# Reading an interface built around a tyrosine, a proline and an aspartate

The most distinctive feature of this site is a tyrosine in a loop near the end of the target chain, followed directly by a proline and an aspartate. The target is a Myb-like domain-containing protein from Marispirochaeta aestuarii. The binder is a 75-residue minibinder. Structures and binding outcomes alike are computed, not measured.

Target sequence: MPDTLEISEDMMAKIAEIEDTSKFQHKIWSAEEDAILLKYWKVKNKSQLSKVIGVSETTARERYLKLTKDYPD

Starting binder sequence: SRRRRIRHKARLFDSLVRQIRERNLSERFKRLLEEVVDDWYAMVRRRAPGSPDLLEEGRRVRDRTFRRLAAIRAA

Folding the sequences together gives this model.
Amino acid sequence: MPDTLEISEDMMAKIAEIEDTSKFQHKIWSAEEDAILLKYWKVKNKSQLSKVIGVSETTARERYLKLTKDYPD
Amino acid sequence: SRRRRIRHKARLFDSLVRQIRERNLSERFKRLLEEVVDDWYAMVRRRAPGSPDLLEEGRRVRDRTFRRLAAIRAA
């Protein structure tokens, strides 16, 4: 099958018309969620804690690292 | 420096207290923040047994944070 996605000039024009929007999909972290991470990240199962918060473990880890980088113990 | 780290932590706690007040968050979250602050202060004590100035500064941050949380209930 010679199936390579062919990108047409029409497709590129439609992509260019897509607004570069500041509407992002990254999570806004609440004080509750931050406090939960600060209390439990180092002492609880990280995958289970992340599920309770409703994010991936990678997402929760990145937040914890940012909190502890910005506010080191 | 360790003194700078205490000041940074104080700013984090002030920010979290402000959010609890503005959003009228539950008593459970107030207690959770108190536990976070107590865990932090325990670490300050472990790292600075020979530094009474650092211990006092850390204690002041903890006590101030607790007072601000208690004041939310009174308001």

On the target, the loop residues are Tyr71, Pro72 and Asp73. Beside them lies a helical surface that includes Ala31, Glu32, Asp34, Ala35, Leu38 and Lys39. In the starting model, binder helix 1 reaches the loop through Arg5, His8, Lys9 and Leu12, and touches Ala31 through Leu16 and Gln19. Binder helix 2 covers the helical surface, with Phe29, Leu32, Glu35, Val36 and Asp39 facing it, while Met43 and Arg47 reach Asp73. Each trial below changes the baseline, meaning the best design so far.

## Leu12 to Arg

Would mutating Leu12 to Arg help or hurt the predicted interaction with the target?

Hurt, and by a large margin; the baseline stays. Leu12, in binder helix 1, packs against the target's Tyr71. With arginine there, the model no longer settles on a reliable pose. A likely reason is that a charged side chain replaces a greasy one against an aromatic ring.

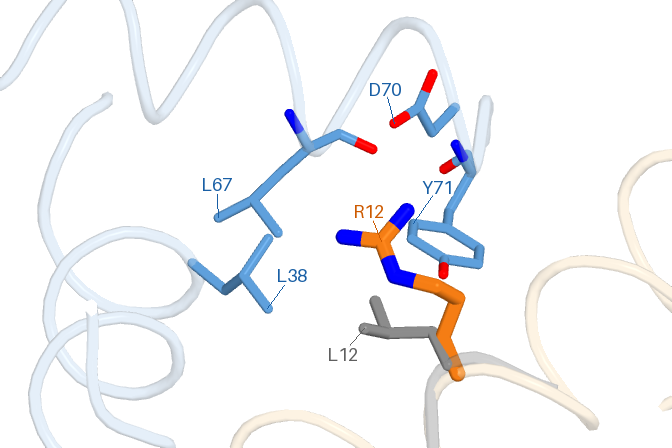
Binder Leu12 (gray) and its replacement Arg (orange), laid onto the earlier pose, near target residues Leu38, Leu67, Asp70 and Tyr71 (blue). Here and below, any dashes link polar atoms that lie close in one sampled model; the text counts only contacts that most of the models share.

## Lys9 to Leu

Would the Lys9 to Leu variant be a stronger or a weaker candidate for binding the target?

Weaker, the prediction says, so the baseline is kept. Lys9 sits in helix 1, where its side chain hydrogen-bonds to the backbone of target Tyr71 and forms a salt bridge with target Asp73. The leucine variant gives no dependable pose. Leucine has no charge to offer Asp73, which probably matters here.

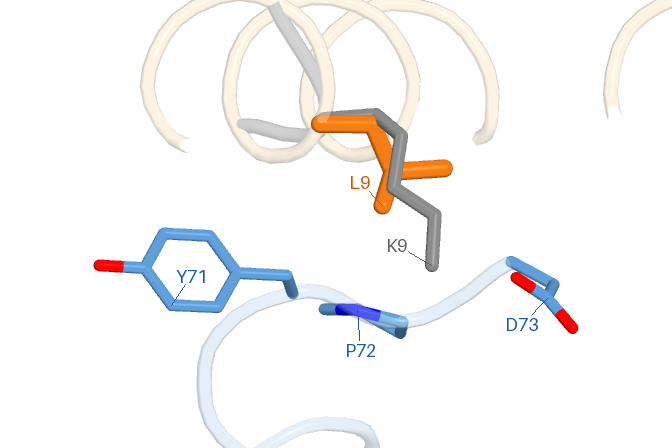
Lys9 to Leu, laid onto the earlier pose, with target Tyr71, Pro72 and Asp73.

## Gln19 to Tyr and Glu35 to His

Is it correct to say that the variant with Gln19 to Tyr and Glu35 to His outperforms the baseline in predicted binding?

Incorrect; it is predicted to do far worse, and the baseline is unchanged. Gln19, in helix 1, packs on target Ala31, while Glu35, in helix 2, forms a salt bridge with target Lys39. Neither replacement has a trustworthy placement. Losing the negative charge opposite Lys39 may contribute, but the two mutations came together and the blame cannot be divided.

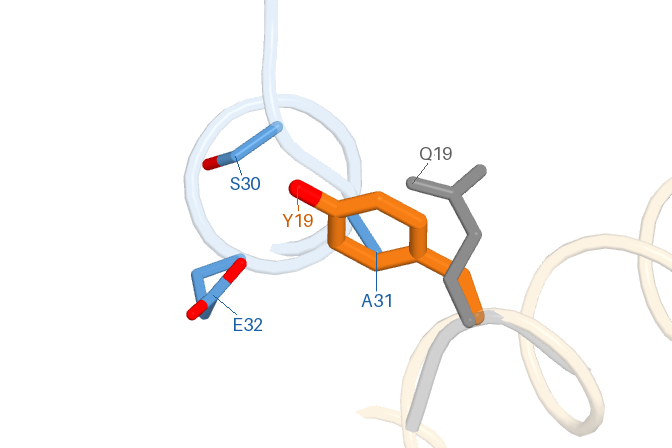
Gln19 to Tyr, laid onto the earlier pose, with target Ser30, Ala31 and Glu32.

## Arg5 to Tyr

Evaluate the effect of Arg5 to Tyr on the predicted affinity of the binder for the target.

Predicted affinity falls sharply, and the baseline holds. Arg5, near the start of helix 1, packs on target Pro72 and Asp73. With tyrosine, the model cannot place the complex with confidence. Tyrosine gives up a positive charge beside an acidic aspartate, a plausible source of the loss.

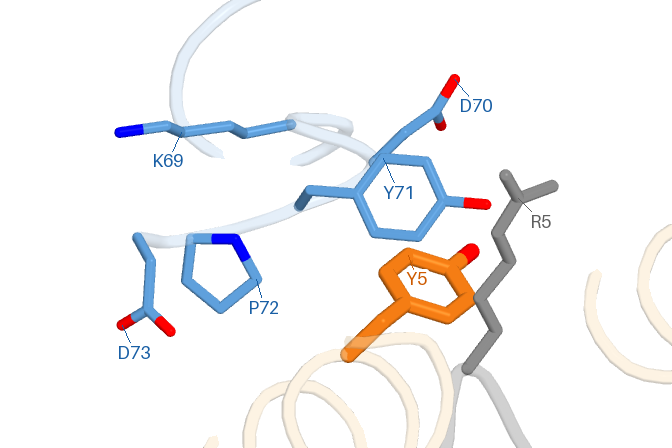
Arg5 to Tyr, with target Lys69, Asp70, Tyr71, Pro72 and Asp73.

## Met43 to Tyr

What happens to predicted binding in the Met43 to Tyr variant?

It likely goes down, and the mutation is not carried forward. Met43, in helix 2, packs on target Asp73. No well-supported pose emerges for the tyrosine. Its rigid ring may be harder to accommodate than methionine's flexible chain.

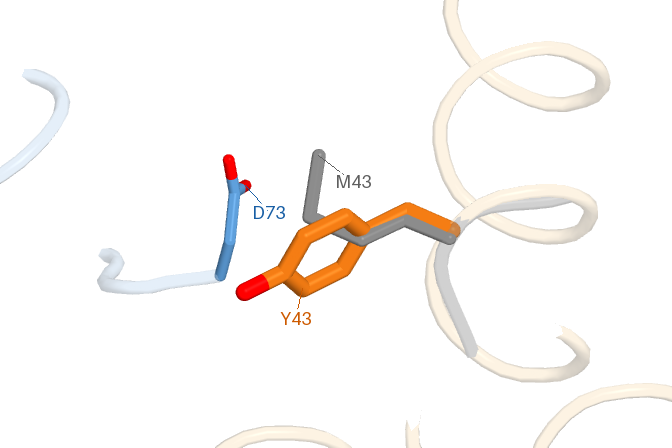
Met43 to Tyr, laid onto the earlier pose, with target Asp73.

## Arg2 to Met and Ser15 to Arg

Would Arg2 to Met combined with Ser15 to Arg help or hurt the predicted interaction?

Help; this pair becomes the new baseline. Neither original residue, both in helix 1, has a steady target contact, and Met2 gains none. Arg15, however, forms a salt bridge with target Asp34, despite sitting near the like-charged Arg63 of the target. Binder His8 also gains a hydrogen bond to the backbone of target Asp70. The new opposite-charge pairing is the likelier contributor, though the mutations were not tested apart.

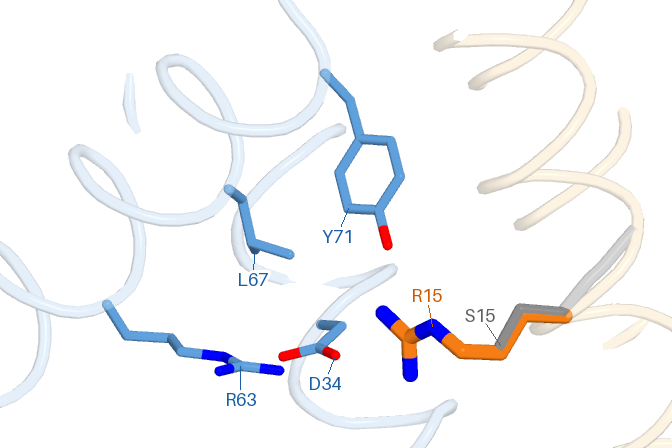
Ser15 to Arg, with target Asp34, Arg63, Leu67 and Tyr71.

## Leu16 to Arg and Asp39 to Glu

Would the variant with Leu16 to Arg and Asp39 to Glu be a stronger or a weaker candidate for binding the target?

Much weaker, by prediction; the baseline remains. Leu16, in helix 1, packs on target Ala31, and Asp39, in helix 2, forms a salt bridge with target Lys39. The model finds no firm arrangement for the double variant. Glutamate keeps the negative charge, so the arginine in a greasy spot looks the more suspect, but this trial cannot separate them.

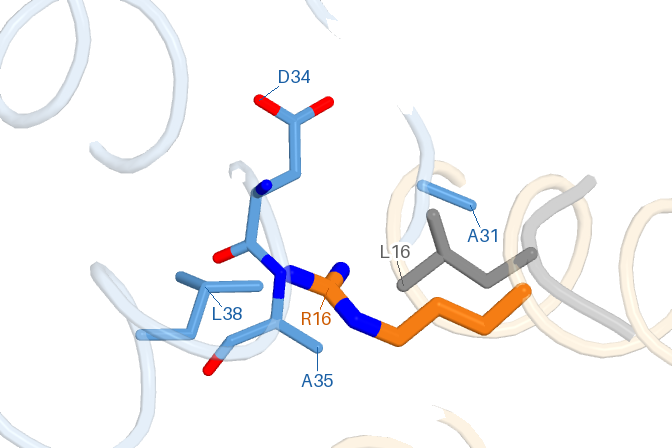
Leu16 to Arg, laid onto the earlier pose, with target Ala31, Asp34, Ala35 and Leu38.

## Gln19 to Ser

Is it correct to say that the Gln19 to Ser variant outperforms the baseline in predicted binding?

Correct, and by a large margin; serine is carried forward. At this helix 1 position, glutamine packs on target Ala31 and hydrogen-bonds to its backbone, whereas serine has only a marginal contact there. The gains appear elsewhere: Phe29 now packs on target Ala31 and Ala35, and His8 on Pro72, while Leu25 loses Glu32. Perhaps the smaller side chain leaves room for Phe29.

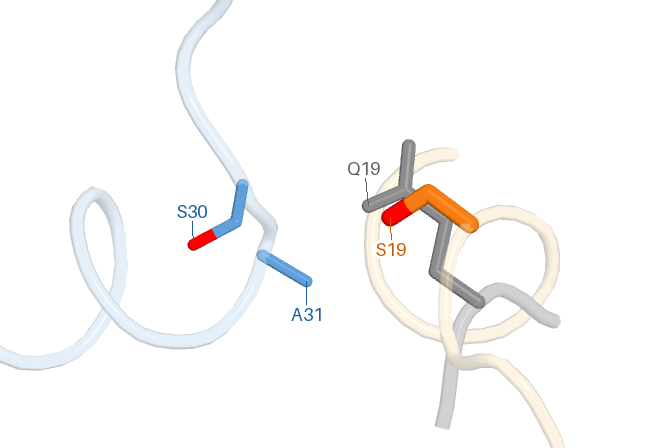
Gln19 to Ser, with target Ser30 and Ala31.

## Lys9 to Met

Evaluate the effect of Lys9 to Met on the predicted affinity of the binder for the target.

Predicted affinity drops steeply, and the baseline stands. Lys9 again holds the Tyr71 backbone and pairs with target Asp73. Met9 only grazes target Leu67 and Thr68, and the whole pose shifts. Arg5 loses its contacts with Asp73; His8 and Leu12 pick up new ones, which do not compensate. As with leucine, the missing positive charge is a reasonable explanation.

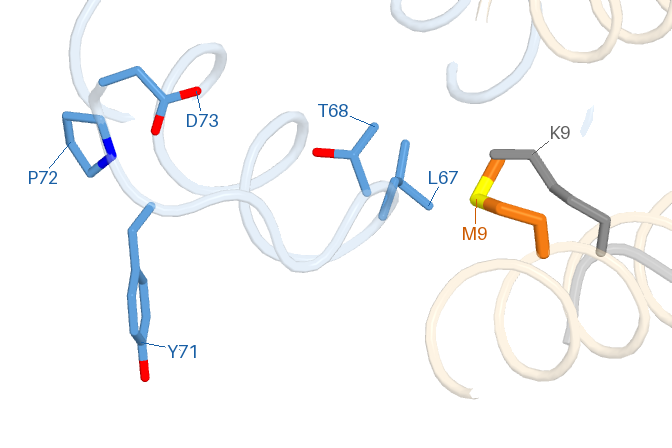
Lys9 to Met, with target Leu67, Thr68, Tyr71, Pro72 and Asp73.

## Arg5 to Phe

What happens to predicted binding in the Arg5 to Phe variant?

It likely goes down, far down, so arginine stays in the baseline. Arg5 now hydrogen-bonds to the backbone of target Asp73 as well as packing on it. Phenylalanine yields no pose the model trusts. Like tyrosine, it lacks the positive charge, which fits the repeated loss.

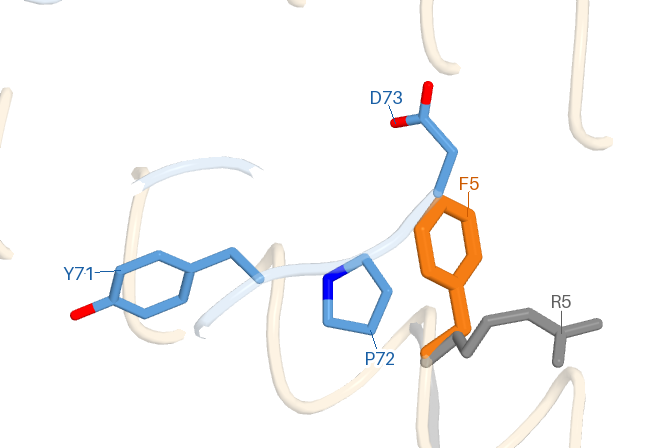
Arg5 to Phe, laid onto the earlier pose, with target Tyr71, Pro72 and Asp73.

## Arg23 to Gly

Would Arg23 to Gly help or hurt the predicted interaction with the target?

Help; glycine joins the baseline. Arg23 lies in the loop between the helices. It pairs with target Glu32 in the starting model, but has no steady target contact in the current baseline, and neither does Gly23. Two contacts even disappear elsewhere: His8 with the Asp70 backbone and Phe29 with Ala35. The contacts do not explain this gain.

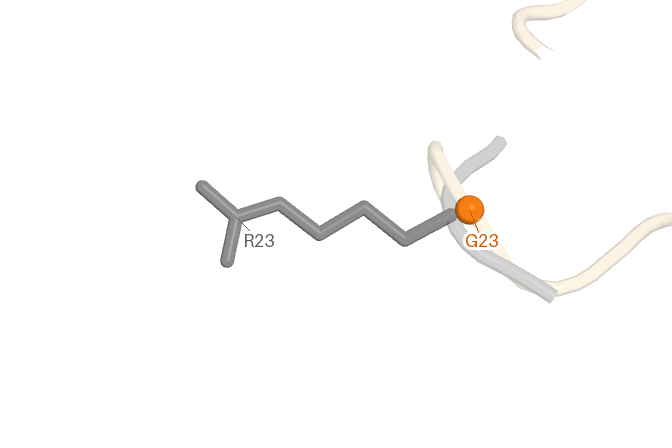
Arg23 to Gly, with no target residue close enough to be drawn.

## Phe29 to Ala

Would the Phe29 to Ala variant be a stronger or a weaker candidate for binding the target?

Far weaker, according to the model, and the baseline is retained. Phe29, in helix 2, packs on target Ala31 and Glu32. With alanine, the predicted complex loses its definition. Alanine is much smaller, so it probably leaves part of this surface uncovered.

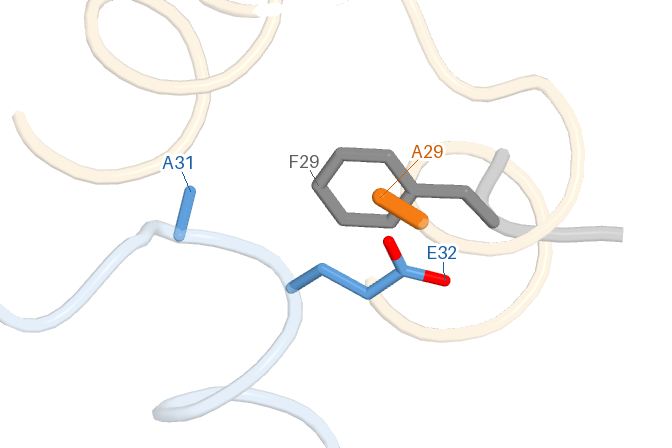
Phe29 to Ala, laid onto the earlier pose, with target Ala31 and Glu32.

## Arg11 to Pro

Is it correct to say that the Arg11 to Pro variant outperforms the baseline in predicted binding?

Incorrect; it falls far short in the prediction, and the baseline is untouched. Arg11, within helix 1, makes only a fleeting contact with target Tyr71, so lost contact is a poor explanation. Proline tends to disrupt helices, and this helix carries much of the interface. That may be why no convincing pose is found.

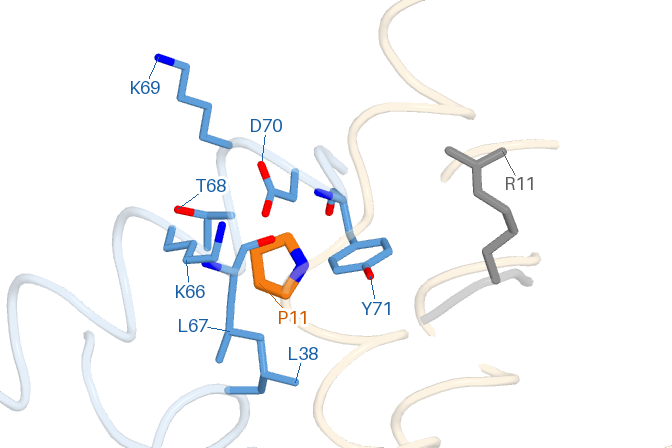
Arg11 to Pro, laid onto the earlier pose, with target Leu38, Lys66, Leu67, Thr68, Lys69, Asp70 and Tyr71.

## Arg5 to Tyr and Leu33 to Phe

Evaluate the effect of Arg5 to Tyr with Leu33 to Phe on the predicted affinity of the binder for the target.

Predicted affinity decreases strongly; the baseline continues. Tyr5 trades Arg5's contacts with target Asp73 for packing on Tyr71. Leu33, in helix 2, has only a slight contact with target Ala35, and Phe33 has no steady one. The pose moves, and Lys9 and Leu12 lose contacts with Tyr71. Loss of charge at position 5 fits the earlier trials there, but Phe33's share is unknown.

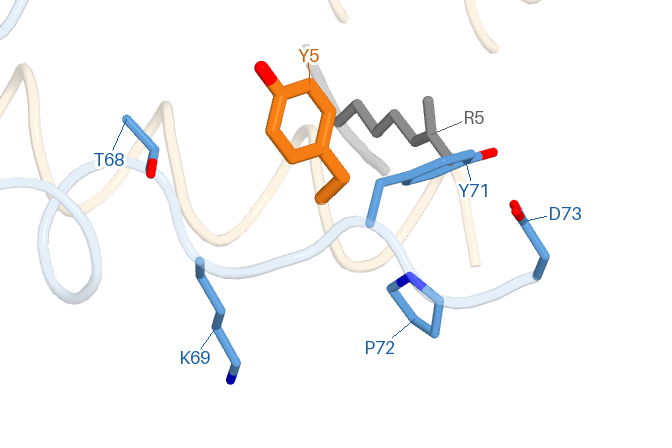
Arg5 to Tyr, with target Thr68, Lys69, Tyr71, Pro72 and Asp73.

## Val36 to Ile

What happens to predicted binding in the Val36 to Ile variant?

It likely goes down, and valine remains in the baseline. Val36, in helix 2, packs on target Ala35, Leu38 and Lys39. Isoleucine keeps Ala35 and Lys39 but loses Leu38, and neighboring Glu35 no longer packs on Lys39. Both side chains are greasy, so the slightly larger size may be what fits poorly.

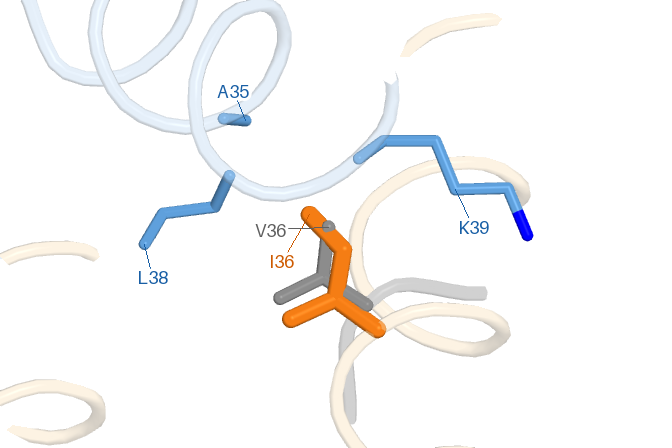
Val36 to Ile, with target Ala35, Leu38 and Lys39.

## His8 to Tyr and Glu35 to Gln

Would His8 to Tyr together with Glu35 to Gln help or hurt the predicted interaction?

Hurt, severely; the baseline is kept. In helix 1, His8 packs on target Pro72, while Tyr8 touches Leu67, Thr68, Lys69 and Tyr71 and hydrogen-bonds to the backbone of Lys66 and Leu67. Yet Lys9 loses its hydrogen bond to Tyr71, and Arg5 its packing on Asp73. In helix 2, Gln35 still packs on Lys39 but, being neutral, cannot keep the salt bridge. Either change could be responsible.

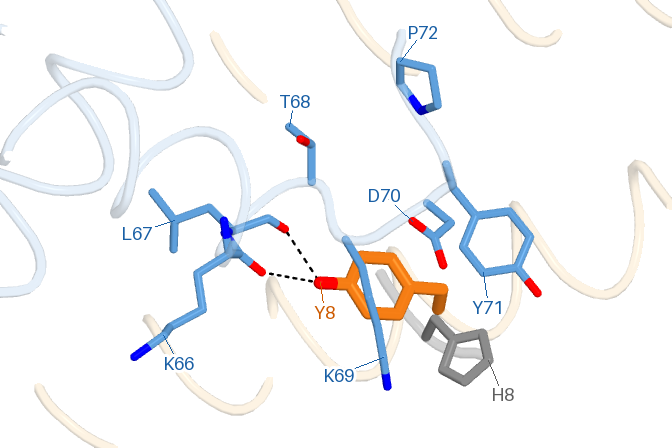
His8 to Tyr, with target Lys66, Leu67, Thr68, Lys69, Asp70, Tyr71 and Pro72.

## Leu12 to Tyr and Leu16 to Trp

Would the variant with Leu12 to Tyr and Leu16 to Trp be a stronger or a weaker candidate for binding the target?

Much weaker, it is predicted, so both leucines stay. In helix 1, Leu12 packs on target Tyr71, and Leu16 on Ala31 and Asp34. The two larger aromatics leave the model without a settled pose. Excess bulk is a possible cause, though the trial cannot say at which position.

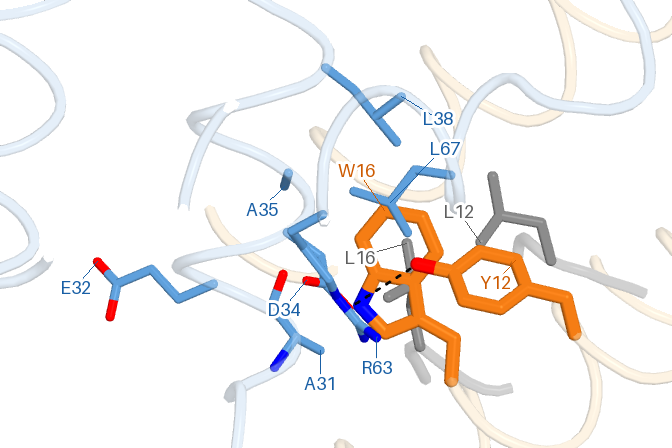
Leu12 to Tyr and Leu16 to Trp, with target Ala31, Glu32, Asp34, Ala35, Leu38, Arg63 and Leu67.

## Lys9 to Met, with Gly23 in place

Is it correct to say that the Lys9 to Met variant outperforms the baseline in predicted binding, now that the baseline carries Gly23?

Incorrect; it is again predicted to be far worse, and lysine stays. Lys9 still hydrogen-bonds to the backbone of target Tyr71 and pairs with Asp73. This time methionine has no reliable placement at all. The loss of positive charge remains the simplest inference.

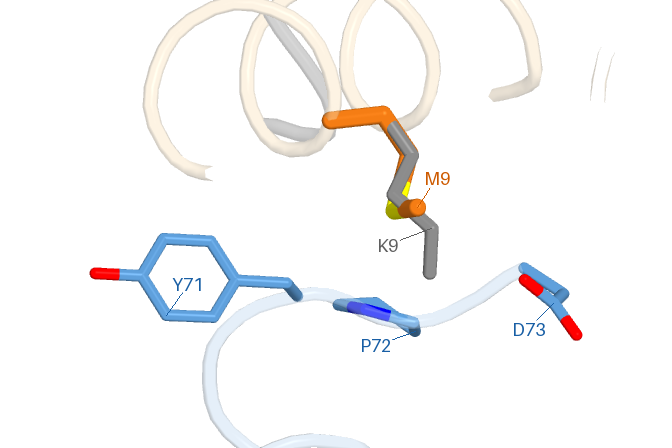
Lys9 to Met, laid onto the earlier pose, with target Tyr71, Pro72 and Asp73.

## Leu16 to Ser

Evaluate the effect of Leu16 to Ser on the predicted affinity of the binder for the target.

Predicted affinity decreases greatly, and the baseline is unchanged. Leu16 packs on target Ala31 and Asp34 from helix 1. Serine, smaller and more polar, gives no pose worth trusting, probably because it cannot supply the same greasy contact.

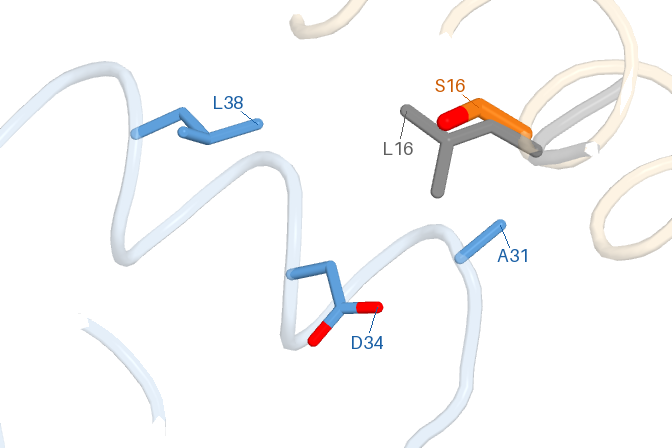
Leu16 to Ser, laid onto the earlier pose, with target Ala31, Asp34 and Leu38.

## The best design and what the target wants

The best design carries Arg2 to Met, Ser15 to Arg, Gln19 to Ser and Arg23 to Gly. It is predicted to be far better than the start.

Final binder sequence: SMRRRIRHKARLFDRLVRSIREGNLSERFKRLLEEVVDDWYAMVRRRAPGSPDLLEEGRRVRDRTFRRLAAIRAA

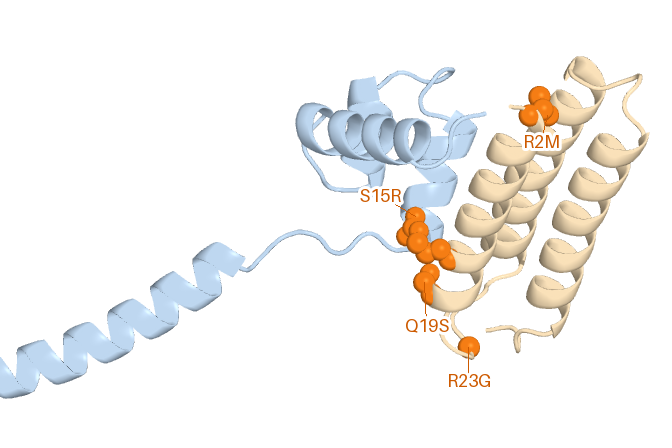
The whole final complex, with the target in pale blue, the binder in pale orange, and side chains that differ from the start as orange spheres.

At the target's Tyr71 to Asp73 loop, the predictions favor positive charge at binder positions 5 and 9: every uncharged replacement tried there loses ground. They favor leucine at position 12, where arginine alone fails, and methionine over tyrosine at position 43.

Along the target's helical surface, the predictions favor leucine at position 16, a large aromatic at 29 and valine at 36. Serine suits position 19 better than glutamine, even with less direct contact. Arginine at 15 is a promising partner for Asp34, though it was tested only alongside Met2. Negative charges at 35 and 39 plausibly answer Lys39, but changes there always came with others, so their individual worth is unproven.

The predictions also advise against proline inside helix 1, and against judging a mutation by its own contacts alone: glycine at 23 helps without touching the target, while tyrosine at 8, paired with glutamine at 35, gains contacts in a much weaker design.